User: Which surface does this minibinder cover? The target is a Dermabacter protein of the polyketide cyclase / dehydrase and lipid transport family.

Target: MSDARTLSRTDYTFRARGHFALSQDEAWDRMTQQWLPAWLGLQSIPLMVGGPLVKNPGKNRQIIGKVLGSALGHRIRVEYDSPLVSARIIVQATLMEDEGATVLELDVEHAPSHDALETLREAWSERVAAAEAEVAREHEAHRAL

Starting binder: SIRRYAEQFAYSYRVLRRDGALDLDPDEAFEAAVRRYKASGNGRPPTPAERREMRRVYDEAVR

Co-folded model of the target and the binder:
Amino acid sequence: MSDARTLSRTDYTFRARGHFALSQDEAWDRMTQQWLPAWLGLQSIPLMVGGPLVKNPGKNRQIIGKVLGSALGHRIRVEYDSPLVSARIIVQATLMEDEGATVLELDVEHAPSHDALETLREAWSERVAAAEAEVAREHEAHRAL
Amino acid sequence: SIRRYAEQFAYSYRVLRRDGALDLDPDEAFEAAVRRYKASGNGRPPTPAERREMRRVYDEAVR
């Protein structure tokens, strides 16, 4: 039995939610191929466990994190070095069907402090809200035609 | 569906290759995808027809 809680961290976590008039497959493709890479500051991310998160592929290549978990079409979990708080954090995106639309639950875990948590909450909530608004505008424009 | 799974795996393979992170022999990577299909959702390996479709999608991505 371990004597210590040496791996204990101040574990500050929050969840942001977005609701999208997209099928779950459409939302998965948008989230994994567009939104999540952009939110992480990457051109793209692999979708398989152990896949590295690579900044500046080619010249000056940097590995800044990795995929921790993946249930294709449903959930992806990554860890990465967040420039917003200068710490390695965990981001998990989960998709669920809701009456023909899709809900995104985005969890951010391992914020290193209360101040870091608030910084992350503001930024990630704005990202999810912006994606939600993007889809709503597309849906309204399609309906107006 | 097996087509969606194969498309997502092919996407991930292309990302890894572009990022210089791919360290697997292509055939080994394909076999890993087949194993992950079982683990991903239905507890069964793909049928021969499903495996052929996975292979077709994968080979296109590798090229």
């Amino acid at each position: 039995m371990s004597d210590a809680r040496t791996l204990s961290r101040t574990d500050y976590t929050f969840r942001a939610r977005g609701h999208f008039a997209l099928s779950q497959d459409e939302a998965w493709d948008r989230m994994t191929q567009q939104w999540l890479p952009a939110w992480l500051g990457l051109q793209s991310i692999p979708l398989m466990v152990g896949g590295p998160l690579v900044k500046n592929p080619g010249k000056n290549r940097q590995i800044i994190g990795k995929v921790l978990g993946s249930a294709l079409g449903h959930r992806i979990r990554v860890e990465y070095d967040s420039p917003l708080v200068s710490a390695r954090i965990i981001v998990q995106a989960t998709l669920m069907e809701d009456e023909g639309a899709t809900v995104l639950e985005l969890d951010v875990e391992h914020a290193p402090s209360h101040d870091a948590l608030e910084t992350l909450r503001e930024a990630w909530s704005e990202r999810v809200a912006a994606a939600e608004a993007e889809v709503a505008r597309e849906h309204e424009a399609h309906r107006a035609l | 569906s097996i087509r969606r799974y194969a498309e997502q795996f092919a996407y991930s393979y292309r990302v890894l290759r572009r990022d210089g992170a791919l360290d697997l022999d292509p055939d080994e990577a394909f076999e890993a995808a087949v194993r992950r299909y079982k683990a991903s959702g239905n507890g069964r390996p793909p049928t021969p027809a499903e495996r052929r479709e996975m292979r077709r999608v994968y080979d296109e991505a590798v090229r």

Advisor: It covers a target helix bearing D25, W28, D29 and Q33, a largely nonpolar stretch from S44 to V54, and the loop around L72, mostly with its own first helix. All structures and binding effects here are computed, not measured.

User: Binder Y11 rests against target Q33 and L47. Is Y11R a predicted gain, loss or neutral change for binding?

Advisor: A large loss. No reliable pose emerges, perhaps because charged arginine cannot replace an aromatic ring against L47.

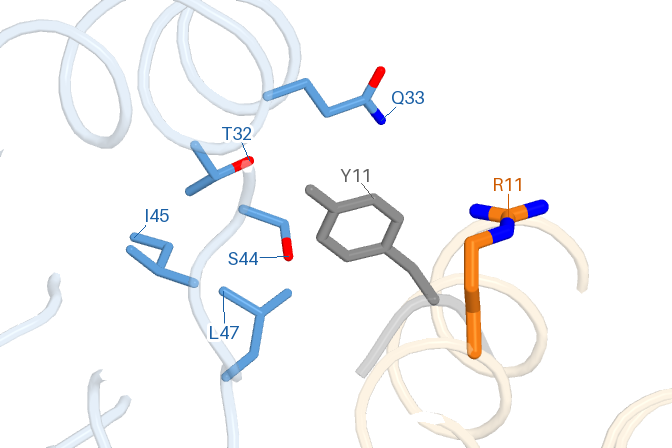
Y11R near target Q33 and L47, with the old side chain gray, the new one orange and target residues blue. Only one of the repeated predictions is pictured each time, with dashes for its possible hydrogen bonds; a bond that most other predictions lack is treated as absent in the text.

User: Binder L16 touches target P46 and P52. Up, down or flat: where does L16F send predicted binding?

Advisor: Far down. The binder has no dependable placement, suggesting that the space by these prolines cannot take a rigid ring.

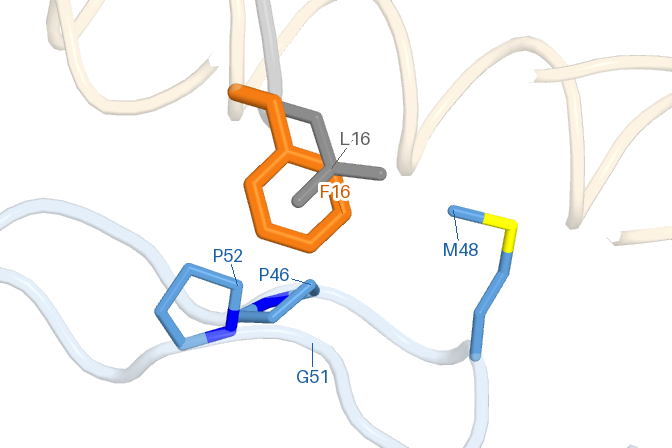
L16F beside target P46, M48, G51 and P52.

User: Binder R4 forms salt bridges with target D25 and D29. Does modelled binding stay intact with R4N?

Advisor: No, it weakens greatly, and the pose becomes uncertain. Short, neutral asparagine presumably cannot stand in for the charge pairing.

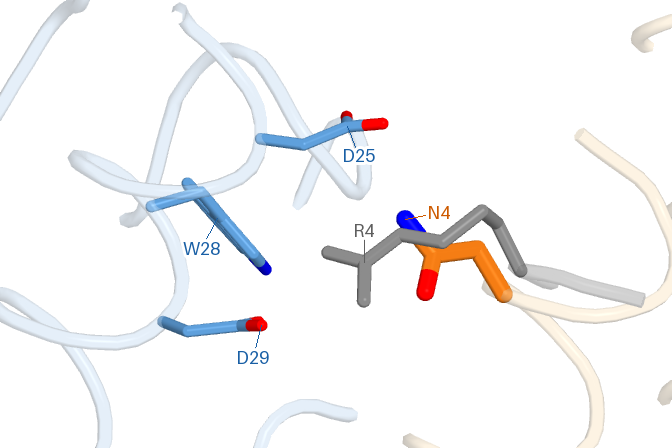
R4N overlaid on the earlier pose, with target D25, W28 and D29.

User: Estimate whether Y11T, replacing the ring against target Q33 and L47, improves, impairs or maintains binding.

Advisor: It is predicted to impair it severely, leaving no convincing complex. Threonine is probably too short to cover the same surface.

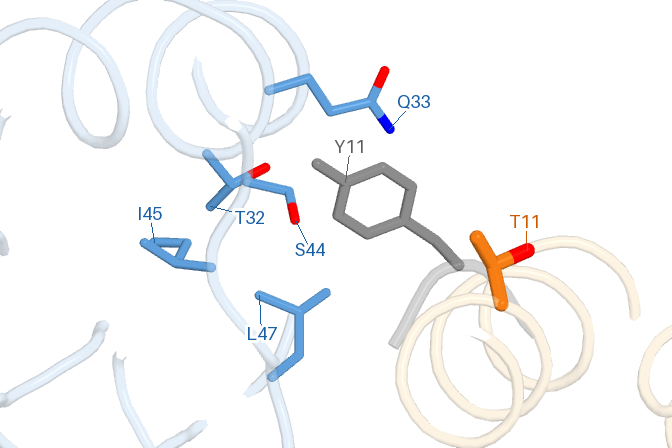
Y11T near target T32, Q33 and L47.

User: Binder Q8 hydrogen-bonds to target W28 and D29 and lies against W28, L47 and L72. With Q8I, is binding tightened or loosened?

Advisor: Seemingly neither, as modelled, so the start remains the running best. I8 touches target W28 and L72, binder S12 and L16 reach target M48, and binder R4 bonds to the backbone of target D25. These additions may offset the lost hydrogen bonds.

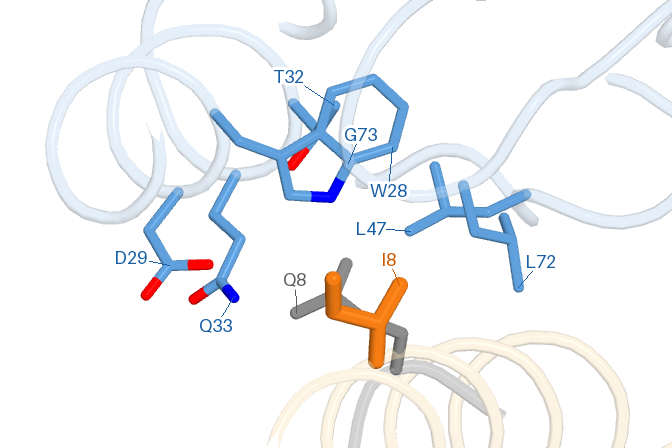
Q8I among target W28, D29, L47 and L72.

User: Binder D19 touches target V54, and its backbone hydrogen-bonds to target R61. Suppose D19S is introduced. What happens?

Advisor: Predicted binding improves, making this the running best. S19 keeps only the V54 contact, so the contacts don't explain the gain. Shedding a negative charge beside nonpolar valine may help.

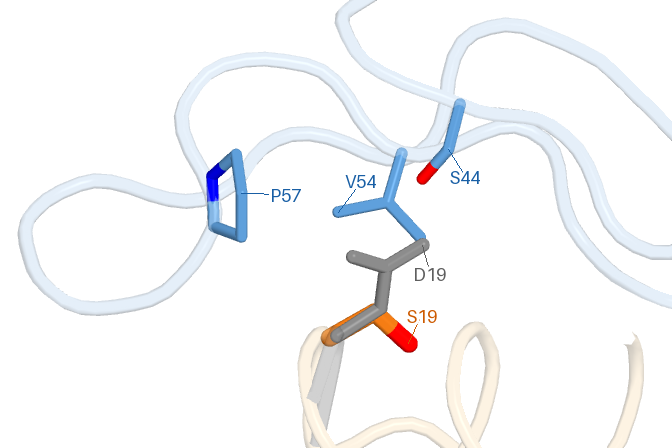
D19S beside target S44, V54 and P57.

User: In that design, binder S12 hydrogen-bonds to the backbone of target L47 and touches L47 and M48. Is S12W a gain, a loss or neutral?

Advisor: A heavy predicted loss, with no trustworthy pose. Tryptophan removes the hydroxyl and probably cannot fit so near the target's backbone.

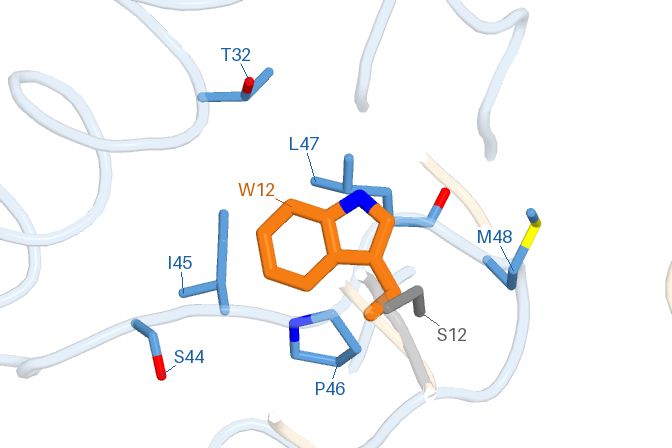
S12W overlaid on the earlier pose, with target P46, L47 and M48.

User: Binder Y11 still meets target Q33 and L47. Is binding up, down or flat with Y11Q?

Advisor: Sharply down in the prediction, without a settled pose. Glutamine has reasonable reach but lacks the broad ring this patch seems to favor.

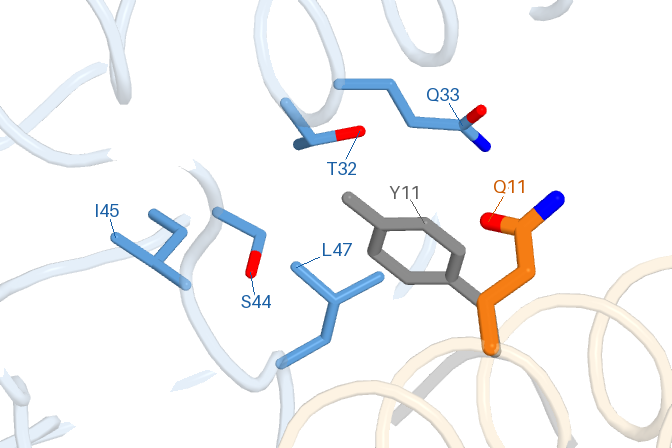
Y11Q overlaid on the earlier pose, with target Q33 and L47.

User: Binder Q8 now hydrogen-bonds to target W28 and D29 and touches L72. Does binding stay intact with Q8W?

Advisor: Yes, and it is predicted to improve, so Q8W joins D19S in the running best. W8 lies against target D25, W28, L72 and G73 and hydrogen-bonds to D29. Its indole likely supplies wider packing while retaining a hydrogen-bond donor.

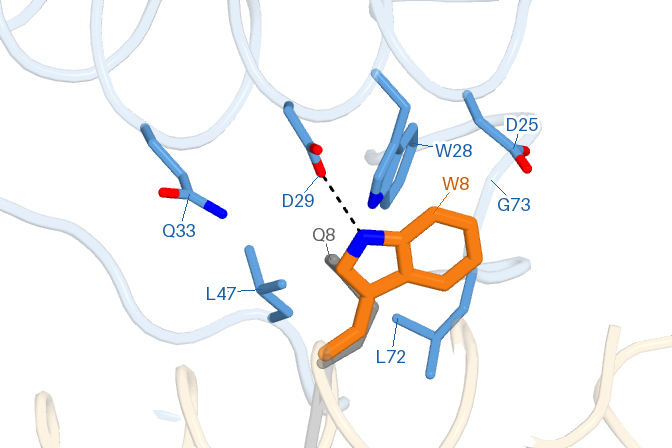
Q8W among target D25, W28, D29, L72 and G73.

User: Binder R4 still pairs with target D25 and D29. Would you expect R4M to improve, impair or maintain binding?

Advisor: The prediction is a severe impairment, with no reliable placement. Methionine is long but neutral, so together with asparagine it points to a need for positive charge.

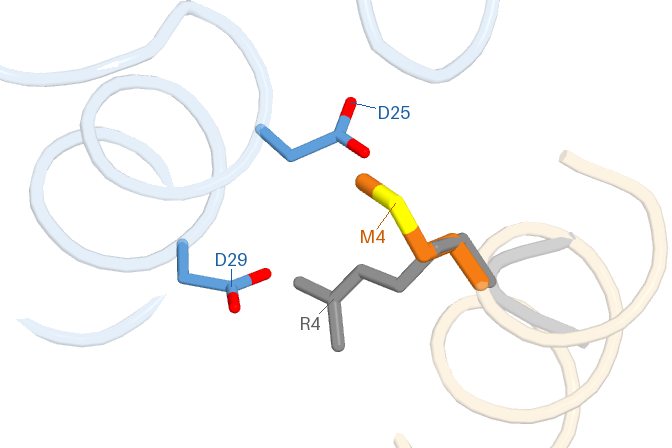
R4M overlaid on the earlier pose, with target D25 and D29.

User: R36, on the binder's second helix, just grazes target V49. Does R36Q tighten or loosen binding?

Advisor: Neither, by the look of the prediction, and R36 stays. Q36 touches target M48, and the backbone of binder G20 bonds to target R61. The charge at position 36 seems dispensable in this design.

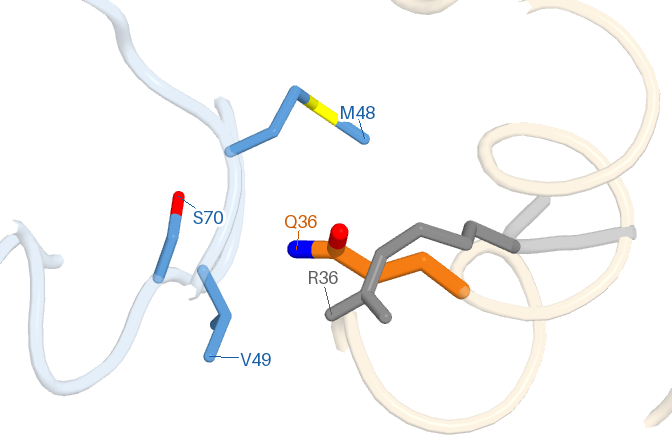
R36Q near target M48, V49 and S70.

User: Binder W8 contacts target D25, W28, L72 and G73 and bonds to D29. Suppose W8L is made. What follows?

Advisor: Binding is expected to weaken. L8 touches target W28, L47 and L72 but gives up D25, G73 and the D29 bond, which plausibly accounts for the drop.

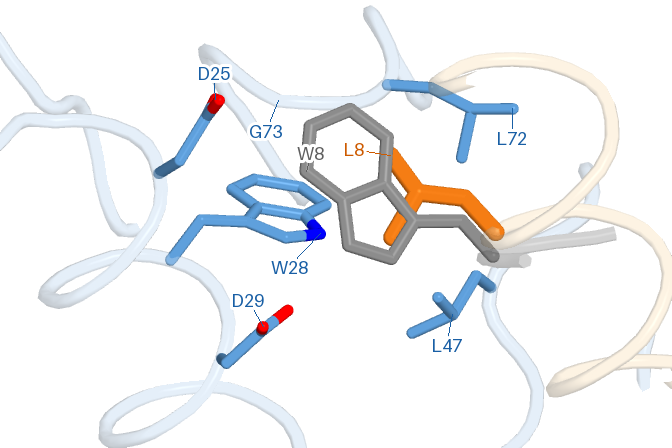
W8L among target W28, L47 and L72.

User: W8V replaces that same tryptophan by target W28 and L72. Gain, loss or neutral?

Advisor: A large computed loss. No credible pose remains, and valine may be too short to span those residues.

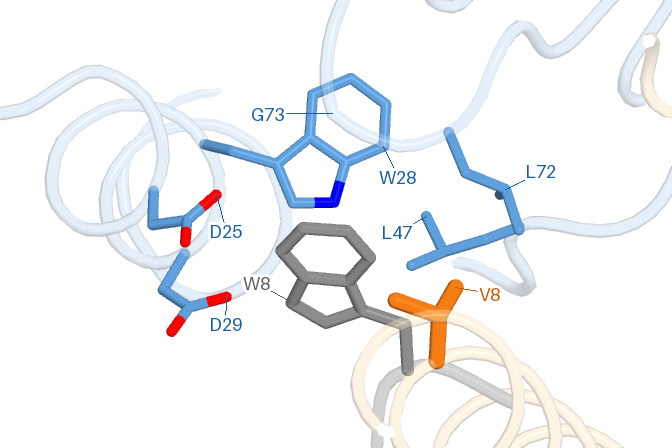
W8V near target W28, D29 and L72.

User: With W8 and S19 in place, binder Y11 still lies on target Q33 and L47. Does Y11R move binding up, down or neither here?

Advisor: Far down again, as modelled, with the placement unresolved. The gains elsewhere apparently cannot make up for the tyrosine.

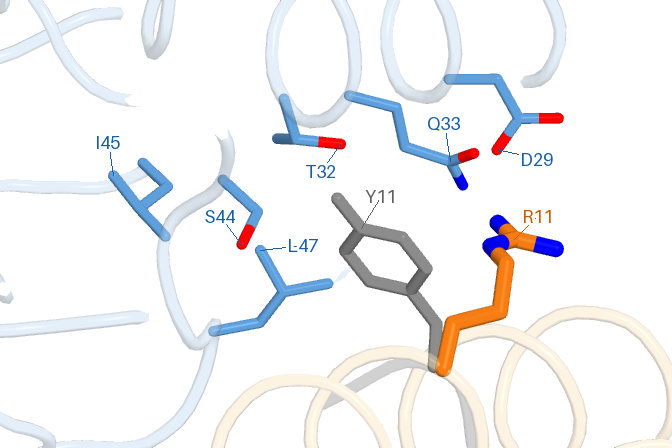
Y11R overlaid on the earlier pose, with target D29, Q33 and L47.

User: Does binding stay intact with W8F, which changes the ring that touches target W28 and bonds to D29?

Advisor: No, it is predicted to weaken greatly. F8 meets target W28, L47, L72 and G73 but loses D25 and the D29 bond, while binder F9 leaves L72. The missing indole donor may matter, though the contacts don't clearly explain why leucine fares less badly.

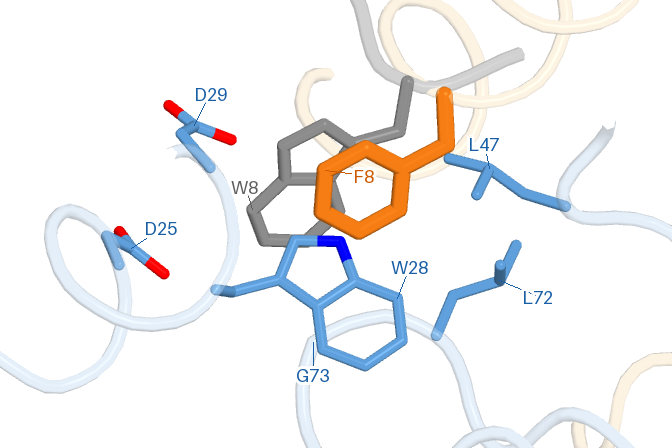
W8F among target W28, D29, L47, L72 and G73.

User: Y11E replaces the tyrosine on target Q33 and L47 with an acid. Is binding likely improved, impaired or maintained?

Advisor: Strongly impaired in the prediction, with no dependable pose. As with the other replacements here, the missing ring is the simplest explanation.

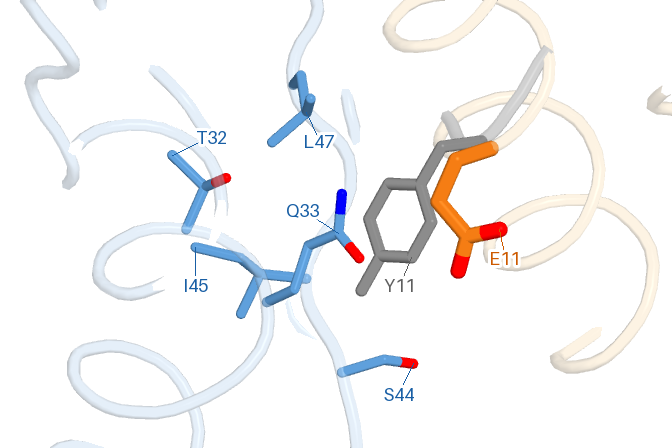
Y11E overlaid on the earlier pose, with target Q33 and L47.

User: Binder W8 spans target D25, W28, L72 and G73. With W8A, is binding tighter or looser?

Advisor: Much looser, as computed. The binder finds no clear position, presumably because a methyl group supplies neither the packing nor the hydrogen bond.

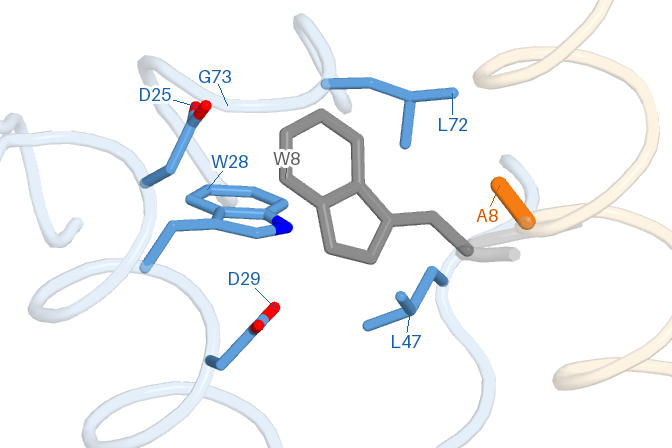
W8A near target D25, W28, L72 and G73.

User: Binder F9 leans on target L72. Suppose F9A is introduced. What happens to binding?

Advisor: It is predicted to improve, and F9A enters the running best. A9 only brushes L72, but binder L22 now meets target P52, binder R36 bonds to the backbone of target S70, and binder S40 touches target A71. Removing the ring may let the second helix settle closer.

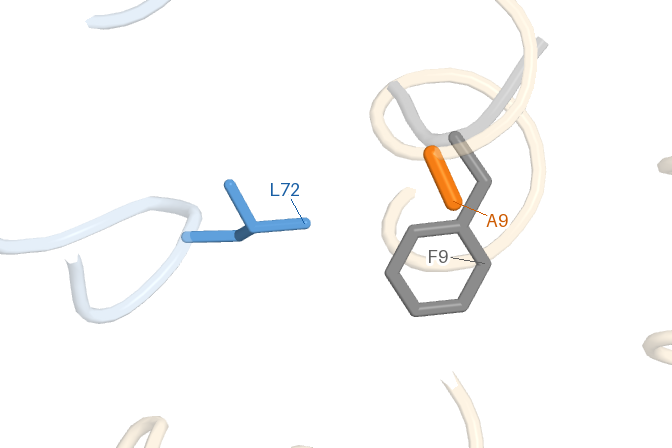
F9A beside target L72.

User: Binder S12 now hydrogen-bonds to the backbone of target L47 and M48 and touches L47. How would you label S12L: gain, loss or neutral?

Advisor: A large predicted loss, without a convincing pose. Like tryptophan, leucine lacks the hydroxyl and probably crowds the loop.

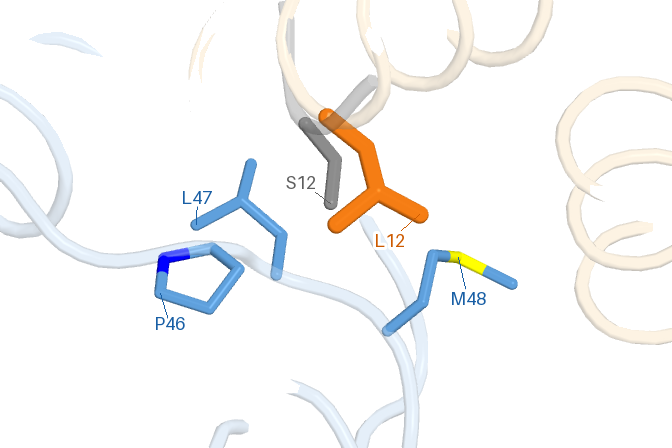
S12L overlaid on the earlier pose, with target P46, L47 and M48.

User: Which design ranks best overall?

Advisor: The one carrying Q8W, F9A and D19S. Its predicted binding is far better than the start's, and its interface is modelled with confidence.

Its sequence: SIRRYAEWAAYSYRVLRRSGALDLDPDEAFEAAVRRYKASGNGRPPTPAERREMRRVYDEAVR

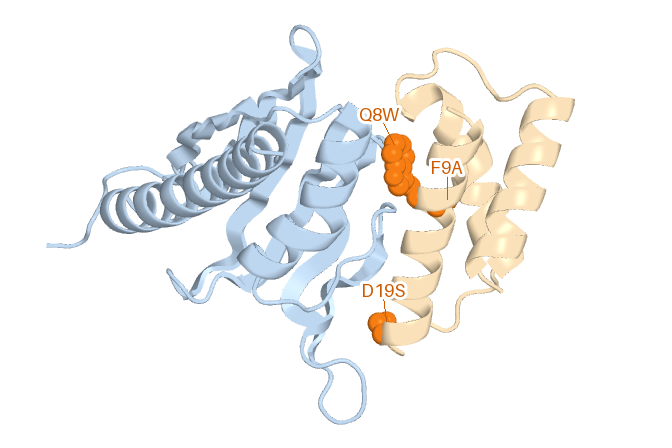
The whole final complex, with the target pale blue, the binder pale orange and side chains that differ from the start as orange spheres.

User: What does this target want from a binder?

Advisor: The predictions favor a helix anchored by binder positions 4, 8, 11, 12 and 16. Arginine suits position 4, facing the acidic patch at target D25 and D29. Tryptophan is the best residue tried at 8, where it covers target W28 and L72 and bonds to D29. Position 11 favors tyrosine against target Q33 and L47, position 12 a small serine that bonds to the target's loop backbone, and position 16 leucine against target P46 and P52.

Around that core, they prefer alanine to phenylalanine at binder position 9, apparently making room for the second helix, and serine to aspartate at 19. They argue against neutral residues at 4, anything smaller than tryptophan at 8, nonaromatic polar or charged replacements at 11, and added bulk at 12 or 16.